The target is a bacterial VRR-NUC domain-containing protein.

Target sequence: MPKKKKPLIPLLPEVMDFRLANDERLEKKIQSDIMKYLKSVPYSSFAKIAQGPWSKDGVSDIVGCFYGRSVVMEVKRKTTEPTALQATYLNDNVKARGFSAVVRSVPDAKEVIRRIWFQIRNEI

Starting minibinder: MTKFELEERLFQAWLETEDTIYILRLPADPDDDDPDSYKGLPPATKAAIAANKARARSLKRQLYKLRQ

The two are predicted to dock like this:
Amino acid sequence: MPKKKKPLIPLLPEVMDFRLANDERLEKKIQSDIMKYLKSVPYSSFAKIAQGPWSKDGVSDIVGCFYGRSVVMEVKRKTTEPTALQATYLNDNVKARGFSAVVRSVPDAKEVIRRIWFQIRNEI
Amino acid sequence: MTKFELEERLFQAWLETEDTIYILRLPADPDDDDPDSYKGLPPATKAAIAANKARARSLKRQLYKLRQ
Repeated sequence: MPKKKKPLIPLLPEVMDFRLANDERLEKKIQSDIMKYLKSVPYSSFAKIAQGPWSKDGVSDIVGCFYGRSVVMEVKRKTTEPTALQATYLNDNVKARGFSAVVRSVPDAKEVIRRIWFQIRNEI
Repeated sequence: MTKFELEERLFQAWLETEDTIYILRLPADPDDDDPDSYKGLPPATKAAIAANKARARSLKRQLYKLRQ
């Protein structure tokens, strides 16, 4: 019997949440491959954020800049969603005119970069 | 051709080249964390990956040259 899902802080529509591939590996392997891809992206600077007792609550796993724009990404496995604090962080970055995404595979991260690039070229 | 148009073409080509590398690597062992190990891939596929990686590097150099 499916349980009614507890209310979560909804992601704003501007938060990209693609599911373009079915990657069933451990989250750390997915994150590692996403980081390899992101480090290769021209005009970008991305870092993996280490979570510790001094970390700001909800800070995304990956934080960076692409073409001078703030980009944050939360890495999730297929069956998990951002926590309320993680969703708040993603939404706040969008409200600050940055780009935010939930990524579950390398194709998701590739699509995020493509969508940001398309938007940036349309702004020029 | 404008600088913006050239940059757009180069970035798009870089995206497509990276997609090609990803597709070529799909048959490899998904649990292998070694970025230079393509365990289980035929020699021709490994050669194609290497060629596309070289192309991606060249495209990236051209992009940065536009921004100097």

All structures and binding effects here are computed, not measured, and may be mistaken.

## Trial 1: Asp31 and Leu63

The binder receives Asp31→Glu and Leu63→Val. Asp31, in a loop, grazes target Lys29. Leu63, in helix 2, rests against target Pro42 and Tyr43, and its backbone hydrogen-bonds to Tyr43.

As far as predicted binding goes, the pair is strongly detrimental. The variant cannot be placed reliably on the target. Valine is shorter than leucine and less suited to helices, which may weaken the fit at Pro42.

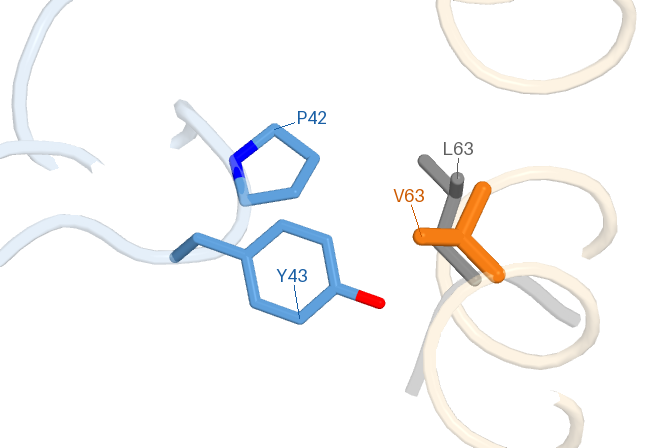
Leu63→Val beside target Pro42 and Tyr43, with the old side chain gray, the new one orange and the target's residues blue. Dashes in these pictures mark polar contacts in a single prediction; the text counts only contacts that most of the models share.

## Trial 2: Glu7, Glu8 and Asp19

Helix 1 takes Glu7→Val, Glu8→Arg and Asp19→Gln. Glu7 hydrogen-bonds to target Tyr43 and Tyr67 and touches Trp117. Glu8 and Asp19 form salt bridges with target Arg121 and Lys110, respectively.

Upon these mutations, the complex is predicted to form less readily. Val7 only brushes its neighbors, Gln19 has no lasting partner, and Arg8 lies against target Trp117 and the like-charged Arg121. Removing acids opposite a basic surface probably explains the loss.

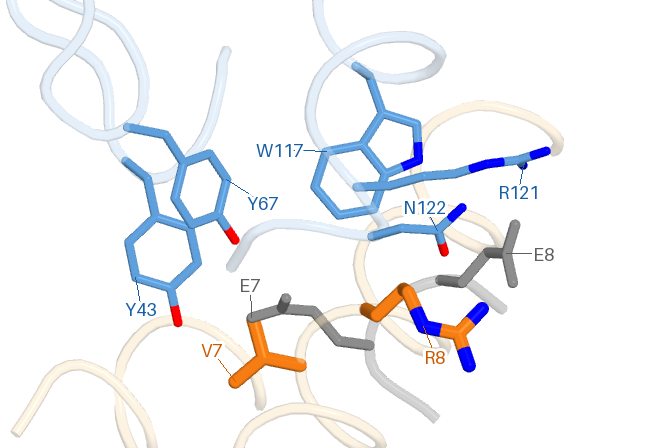
Glu7→Val and Glu8→Arg near target Tyr43, Tyr67, Trp117 and Arg121.

## Trial 3: Phe4 and Leu15

The mutations are Phe4→Tyr and Leu15→Tyr, both in helix 1. Phe4 contacts target Ile124, and Leu15 leans on target Arg114.

Compared with the starting design, this variant's predicted binding is far better, and both mutations are kept. Tyr4 hardly reaches Ile124. Tyr15, however, lies along target Lys110 and Arg114 and hydrogen-bonds to the Lys110 backbone. It is the likelier contributor, since tyrosine offers both a ring for long basic side chains to rest on and a hydroxyl.

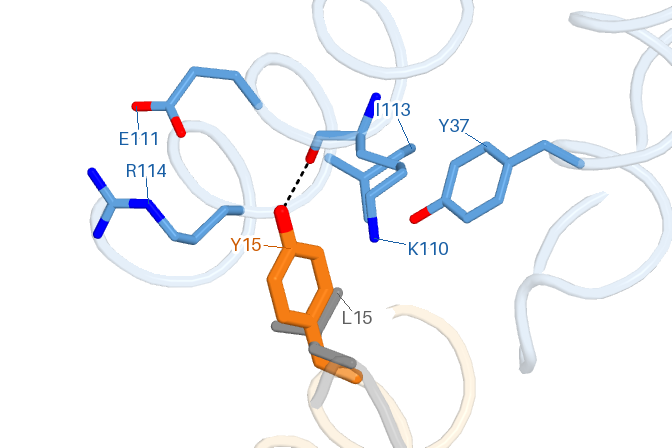
Leu15→Tyr among target Lys110, Glu111, Ile113 and Arg114.

## Trial 4: Asp29 and Leu63

Next come Asp29→Glu and Leu63→Met. The binder's loop residue Asp29 has no regular partner, while Leu63 covers target Pro42 and bonds to Tyr43 through its backbone.

Following these mutations, the target is expected to be bound worse than by the best design so far. Glu29 stays free and Met63 adds contact with target Tyr43, but binder Arg67 loses its contact with target Tyr67 and its hydrogen bond to Ile124. Methionine may unsettle the end of helix 2.

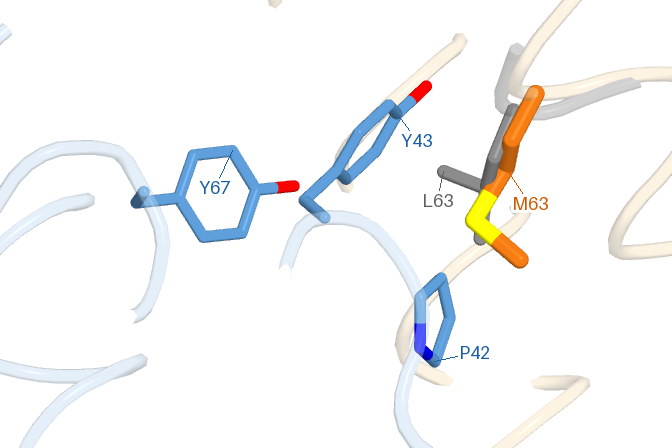
Leu63→Met beside target Pro42, Tyr43 and Tyr67.

## Trial 5: Glu7 and Phe11

This trial combines Glu7→Gln and Phe11→Met in helix 1. Glu7 hydrogen-bonds to target Tyr67 and touches Trp117. Phe11 sits among target Pro42, Phe66 and Trp117.

Against the best design so far, the pair likely loses on binding by a wide margin. Gln7 bonds to target Tyr43 and Tyr67, and Met11 adds both to its surroundings, while binder Arg67 again loosens. Touching more residues need not mean fitting better: a flexible chain may replace a flat ring poorly in this aromatic patch.

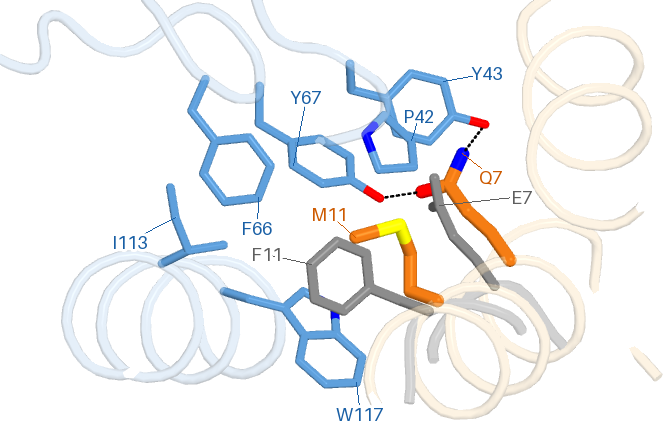
Phe11→Met and Glu7→Gln among target Pro42, Tyr43, Phe66, Tyr67 and Trp117.

## Trial 6: Phe11 and Lys60

Here the binder takes Phe11→Tyr and Lys60→Ile. Phe11 occupies the same aromatic patch. Lys60, in helix 2, runs past target Pro42 and hydrogen-bonds to the Ser40 backbone.

For predicted binding, these mutations are severely detrimental, and no dependable complex emerges. Isoleucine has no side-chain donor for the Ser40 bond, and tyrosine may push a hydroxyl into nonpolar surroundings. Either could be responsible.

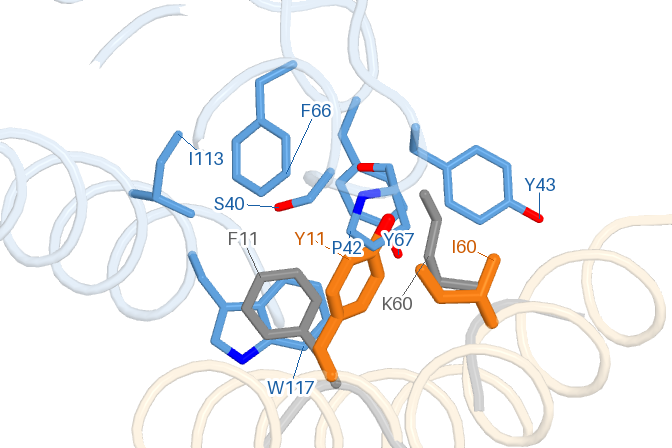
Phe11→Tyr and Lys60→Ile, laid onto the earlier design's pose, near target Ser40, Pro42, Phe66 and Trp117.

## Trial 7: Glu7, Tyr22 and Arg67

The mutations are Glu7→Ala, Tyr22→Phe and Arg67→Asn. Glu7 meets target Tyr67 and Trp117, and Tyr22, in helix 1, covers target Val106 and Pro107. Arg67, ending helix 2, spans target Tyr43, Tyr67 and Ile124, bonding to the Ile124 backbone.

With these changes, the modelled complex forms less readily. Phe22 preserves the ring's contacts, but Ala7 merely skims Trp117 and Asn67 engages only Tyr43, with a hydrogen bond. The lost reach at positions 7 and 67 is the probable cost.

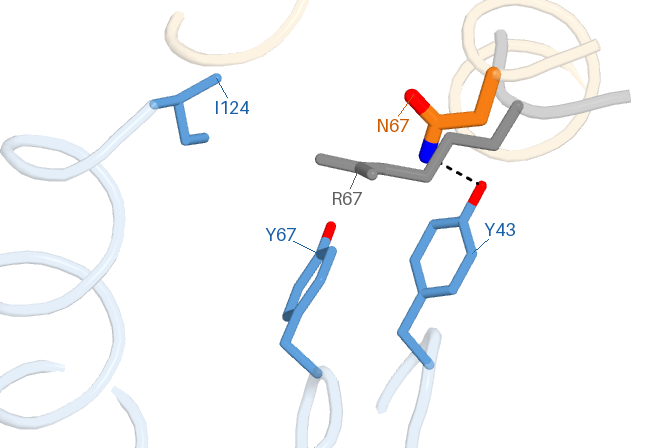
Arg67→Asn facing target Tyr43, Tyr67 and Ile124.

## Trial 8: Tyr15, Tyr64 and Arg67

The binder receives Tyr15→Leu, Tyr64→Asp and Arg67→Gln. Tyr15 engages target Lys110 and Arg114. Tyr64, in helix 2, lies over target Pro42 and Tyr43 and hydrogen-bonds with the latter. Arg67 stretches from target Tyr43 to Ile124.

Set beside the best design so far, the variant is predicted to bind far worse, and its placement is uncertain. The starting design docks with Leu15, so the helix 2 mutations are probably involved, especially the exchange of a broad ring for a small acid.

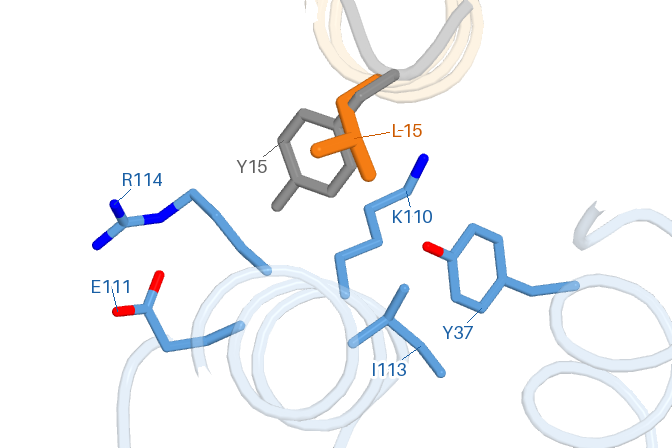
Tyr15→Leu near target Lys110, Ile113 and Arg114.

## Trial 9: Leu63 and Arg67

Helix 2 takes Leu63→Ile and Arg67→Tyr. Leu63 sits on target Pro42, and Arg67 contacts target Tyr43, Tyr67 and Ile124.

After these mutations, the target should be bound worse than by the best design so far, according to the prediction. Ile63 keeps leucine's contacts and adds Tyr43, but the new tyrosine only grazes that residue. A rigid ring apparently cannot reproduce arginine's reach and its bond to Ile124.

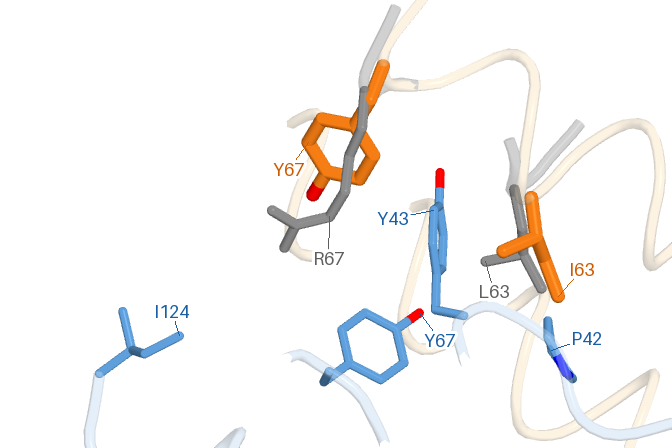
Leu63→Ile and Arg67→Tyr near target Pro42, Tyr43, Tyr67 and Ile124.

## Trial 10: Gln12 and Pro30

The mutations are Gln12→Leu in helix 1 and Pro30→Ile in the loop. Gln12 brushes target Phe118, and Pro30 brushes target Arg25 and Lys29.

Against the best design so far, the pair likely ties on binding and is not kept. Leu12 only skims target Trp117 and Phe118, and Ile30 finds no stable partner. Binder Asp31 gains a salt bridge to target Lys29, while Arg67 loses its bond to target Ile124. Both mutated positions seem too peripheral for hydrophobicity to help.

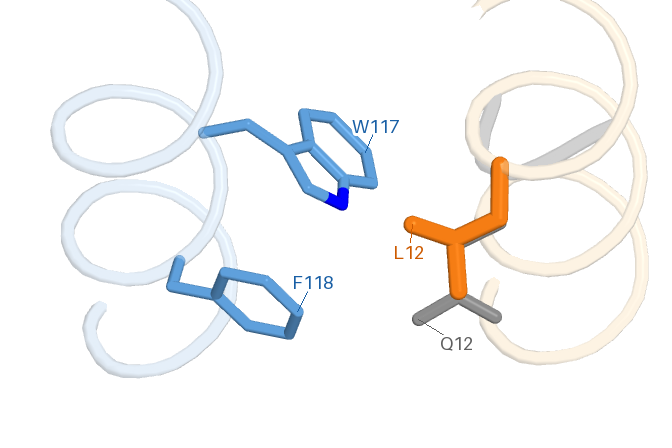
Gln12→Leu beside target Trp117 and Phe118.

## Trial 11: Tyr4, Trp14 and Pro30

This trial makes Tyr4→Val, Trp14→Tyr and Pro30→Tyr. Tyr4 and Pro30 touch the target only lightly. Trp14, in helix 1, spreads across target Tyr37, Ser40, Val41 and Pro42.

Where computed binding is concerned, the combination is highly detrimental, leaving no trustworthy binding geometry. Trp14 has the most contact to lose, so the smaller ring there is the leading suspect.

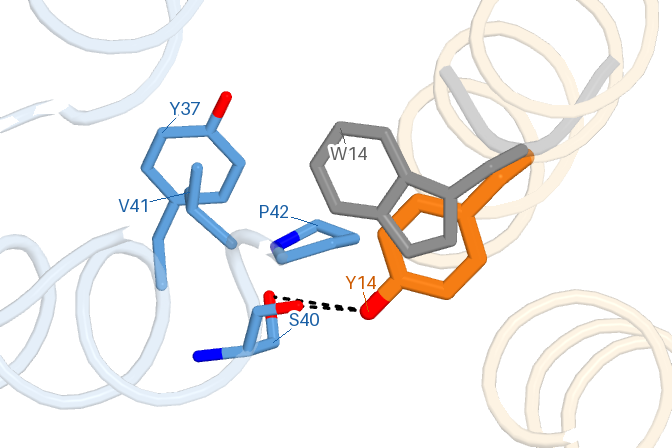
Trp14→Tyr against target Tyr37, Ser40, Val41 and Pro42.

## Trial 12: Tyr4, Glu18 and Asp29

The binder takes Tyr4→Arg, Glu18→Asn and Asp29→Glu. In helix 1, Tyr4 grazes target Ile124 and Glu18 grazes target Ser40 and Lys110. Asp29 has no consistent contact.

Upon these mutations, the complex is predicted to form more readily, and all three are carried forward. Arg4 hydrogen-bonds to target Asn122, Asn18 remains marginal and Glu29 remains free. Binder Tyr22 also regains contact with target Lys110. A long polar side chain may suit this edge of the site, though position 4 is not tested alone.

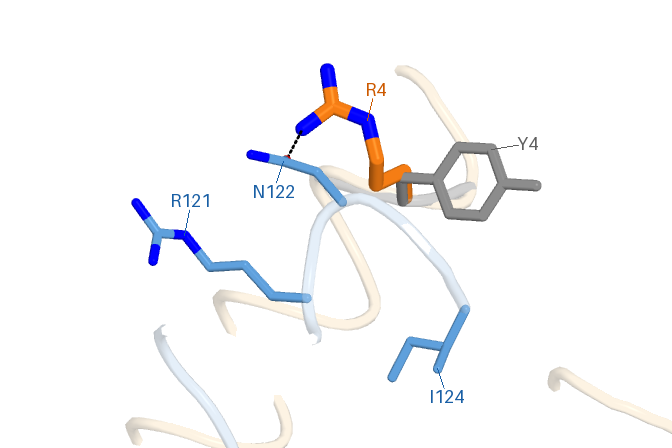
Tyr4→Arg near target Arg121, Asn122 and Ile124.

## Trial 13: Asp31 and Leu63

Now Asp31→Asn accompanies Leu63→Met. Asp31 has no persistent partner, and Leu63 still rests on target Pro42.

In comparison with the best design so far, the variant's computed binding is worse. Asn31 stays unengaged. Met63 again adds target Tyr43, while binder Tyr64 loses a backbone bond to that residue and Arg67 loses some contact with target Ile124. The resemblance to trial 4 suggests that methionine disturbs its neighbors.

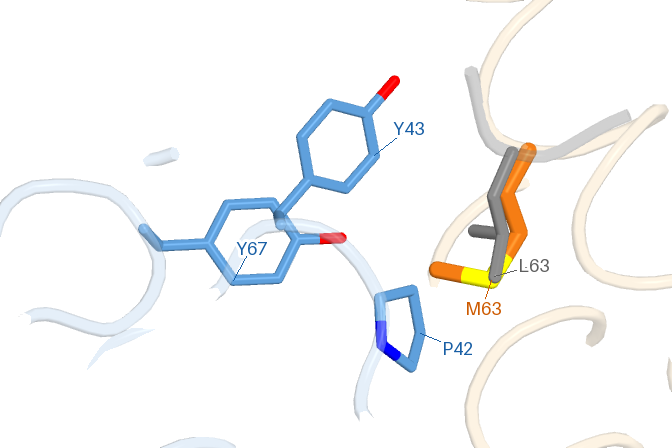
Leu63→Met next to target Pro42, Tyr43 and Tyr67.

## Trial 14: Arg25 and Asp31

The mutations are Arg25→Gly and Asp31→Asn. Binder Arg25, late in helix 1, sits close to the like-charged target Lys36, while Asp31 has no regular contact.

Following these changes, the target is expected to be bound better than by the best design so far, and both are kept. Neither new residue holds a steady contact, so relief of charge repulsion is the likely benefit. Asn31's presence here also points to Met63 as the problem in trial 13.

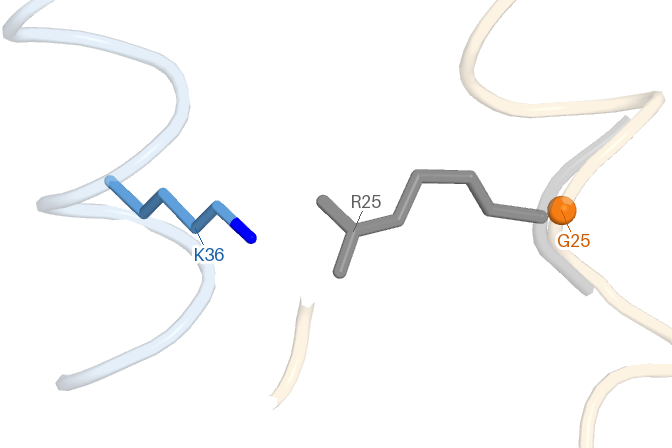
Arg25→Gly opposite target Lys36.

## Trial 15: Arg4 and Tyr22

Helix 1 receives Arg4→Lys and Tyr22→Leu. Arg4 lies against target Asn122, and Tyr22 covers target Val106, Pro107 and Lys110.

Against the best design so far, the pair likely loses heavily on binding. Lys4 still touches Asn122 and bonds to its backbone, but Leu22 retains only Lys110. Phenylalanine kept the Val106 and Pro107 contacts in trial 7, so the missing ring is the probable cause.

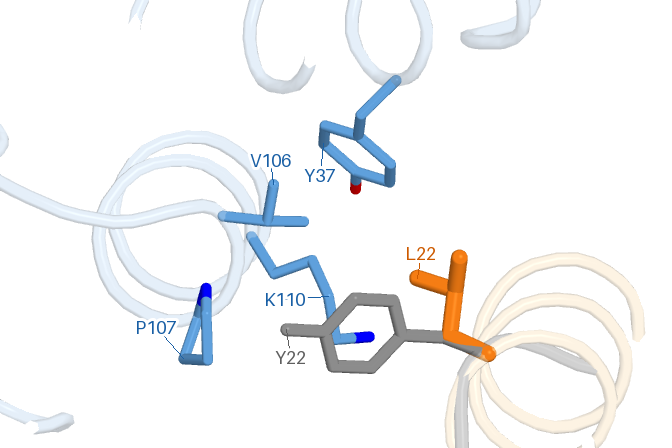
Tyr22→Leu near target Val106, Pro107 and Lys110.

## Trial 16: Lys60, Tyr64 and Arg67

Helix 2 takes Lys60→Glu, Tyr64→Gly and Arg67→Glu. The original residues line the target loop from Ser40 to Tyr43, with Arg67 continuing to target Tyr67 and Ile124.

As for predicted binding, the set is very detrimental, and the variant finds no convincing position. Glutamate cannot donate the hydrogen bonds that lysine and arginine offer the target backbone. Glycine removes the ring and may also destabilize the helix.

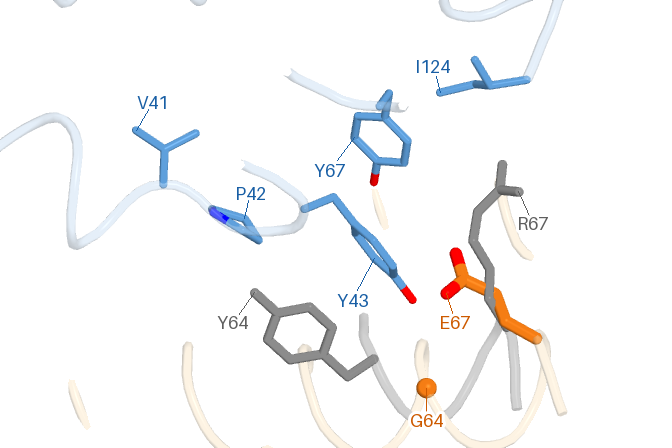
Arg67→Glu and Tyr64→Gly, laid onto the earlier design's pose, near target Pro42, Tyr43, Tyr67 and Ile124.

## Trial 17: Lys60 and Tyr64

The mutations are Lys60→Asn and Tyr64→Lys. Both original residues touch target Pro42, with Lys60 hydrogen-bonding to target Ser40 and Tyr64 to target Tyr43.

With this pair, the modelled complex forms much less readily. Both replacements make only glancing contact, and the hydrogen bonds disappear. Asparagine is probably too short, and lysine lacks a flat face. New contacts from binder Trp14 and Asn18 to target Tyr37 do not compensate.

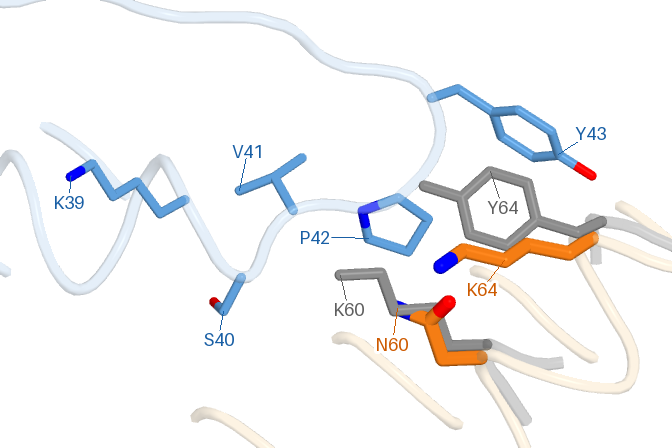
Tyr64→Lys and Lys60→Asn along target Ser40, Val41, Pro42 and Tyr43.

## Trial 18: Arg4 and Asn18

Arg4→Phe and Asn18→Glu restore the starting residues at these positions. Arg4 contacts target Asn122, and Asn18 skims target Tyr37, Ser40 and Lys110.

Weighed against the best design so far, the variant is predicted to bind worse. Phe4 meets target Arg121 instead of Asn122, Glu18 stays marginal, and binder Tyr22 loses target Lys110. This supports a benefit from Arg4, Asn18 or both, without separating them.

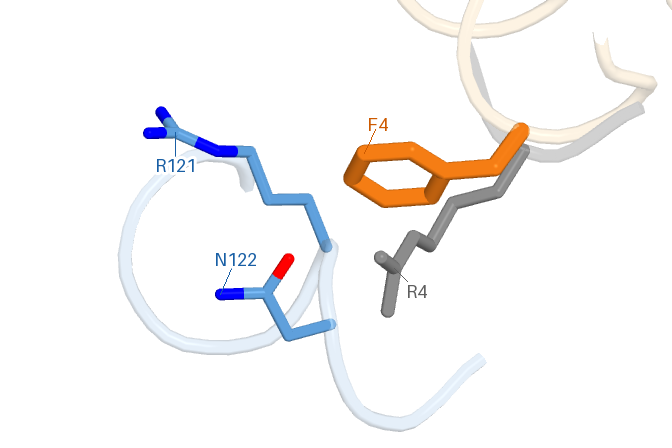
Arg4→Phe beside target Arg121 and Asn122.

## What the target wants

The best design overall comes from trial 14. It carries Phe4→Arg, Leu15→Tyr, Glu18→Asn, Arg25→Gly, Asp29→Glu and Asp31→Asn, and is predicted to bind far better than the start, with a confidently modelled interface.

Final sequence: MTKRELEERLFQAWYETNDTIYILGLPAEPNDDDPDSYKGLPPATKAAIAANKARARSLKRQLYKLRQ

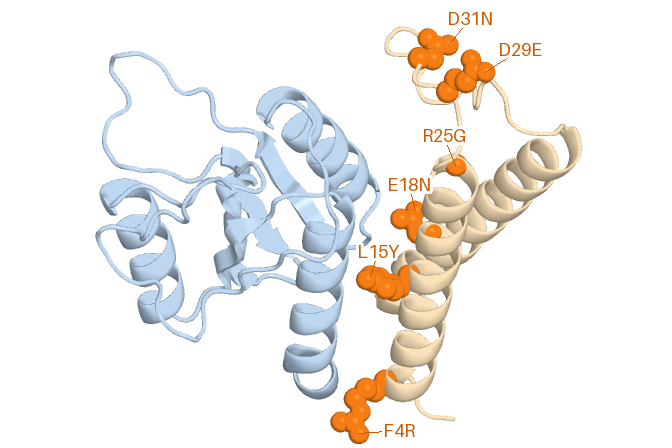
The final complex, with the target pale blue, the binder pale orange and side chains that differ from the start as orange spheres.

Because every trial changes several residues, preferences at single positions are inferences. On helix 1, the predictions favor a row of aromatics: Phe11 against target Pro42, Phe66 and Trp117, Trp14 over target Ser40 to Pro42, Tyr15 along target Lys110 and Arg114, and a ring at position 22 on target Val106 and Pro107.

Around these, they favor binder Glu7 bonding to target Tyr67, acids at positions 8 and 19 facing target Arg121 and Lys110, and Arg4 reaching target Asn122. In the final model, the binder's loop adds salt bridges from Asp32 and Asp36 to target Lys29 and Lys36, respectively.

On helix 2, they favor Leu63 and Tyr64 against target Pro42 and Tyr43, flanked by long hydrogen-bond donors: Lys60 for the target's Ser40 backbone and Arg67 for its Ile124 backbone.

Extra hydrophobicity at binder positions 12 and 30 brings no predicted gain. The predictions argue against placing a positive charge near target Lys36, shrinking the aromatic side chains, shortening Lys60 or Arg67, and replacing Leu63, even with a similar hydrophobic residue.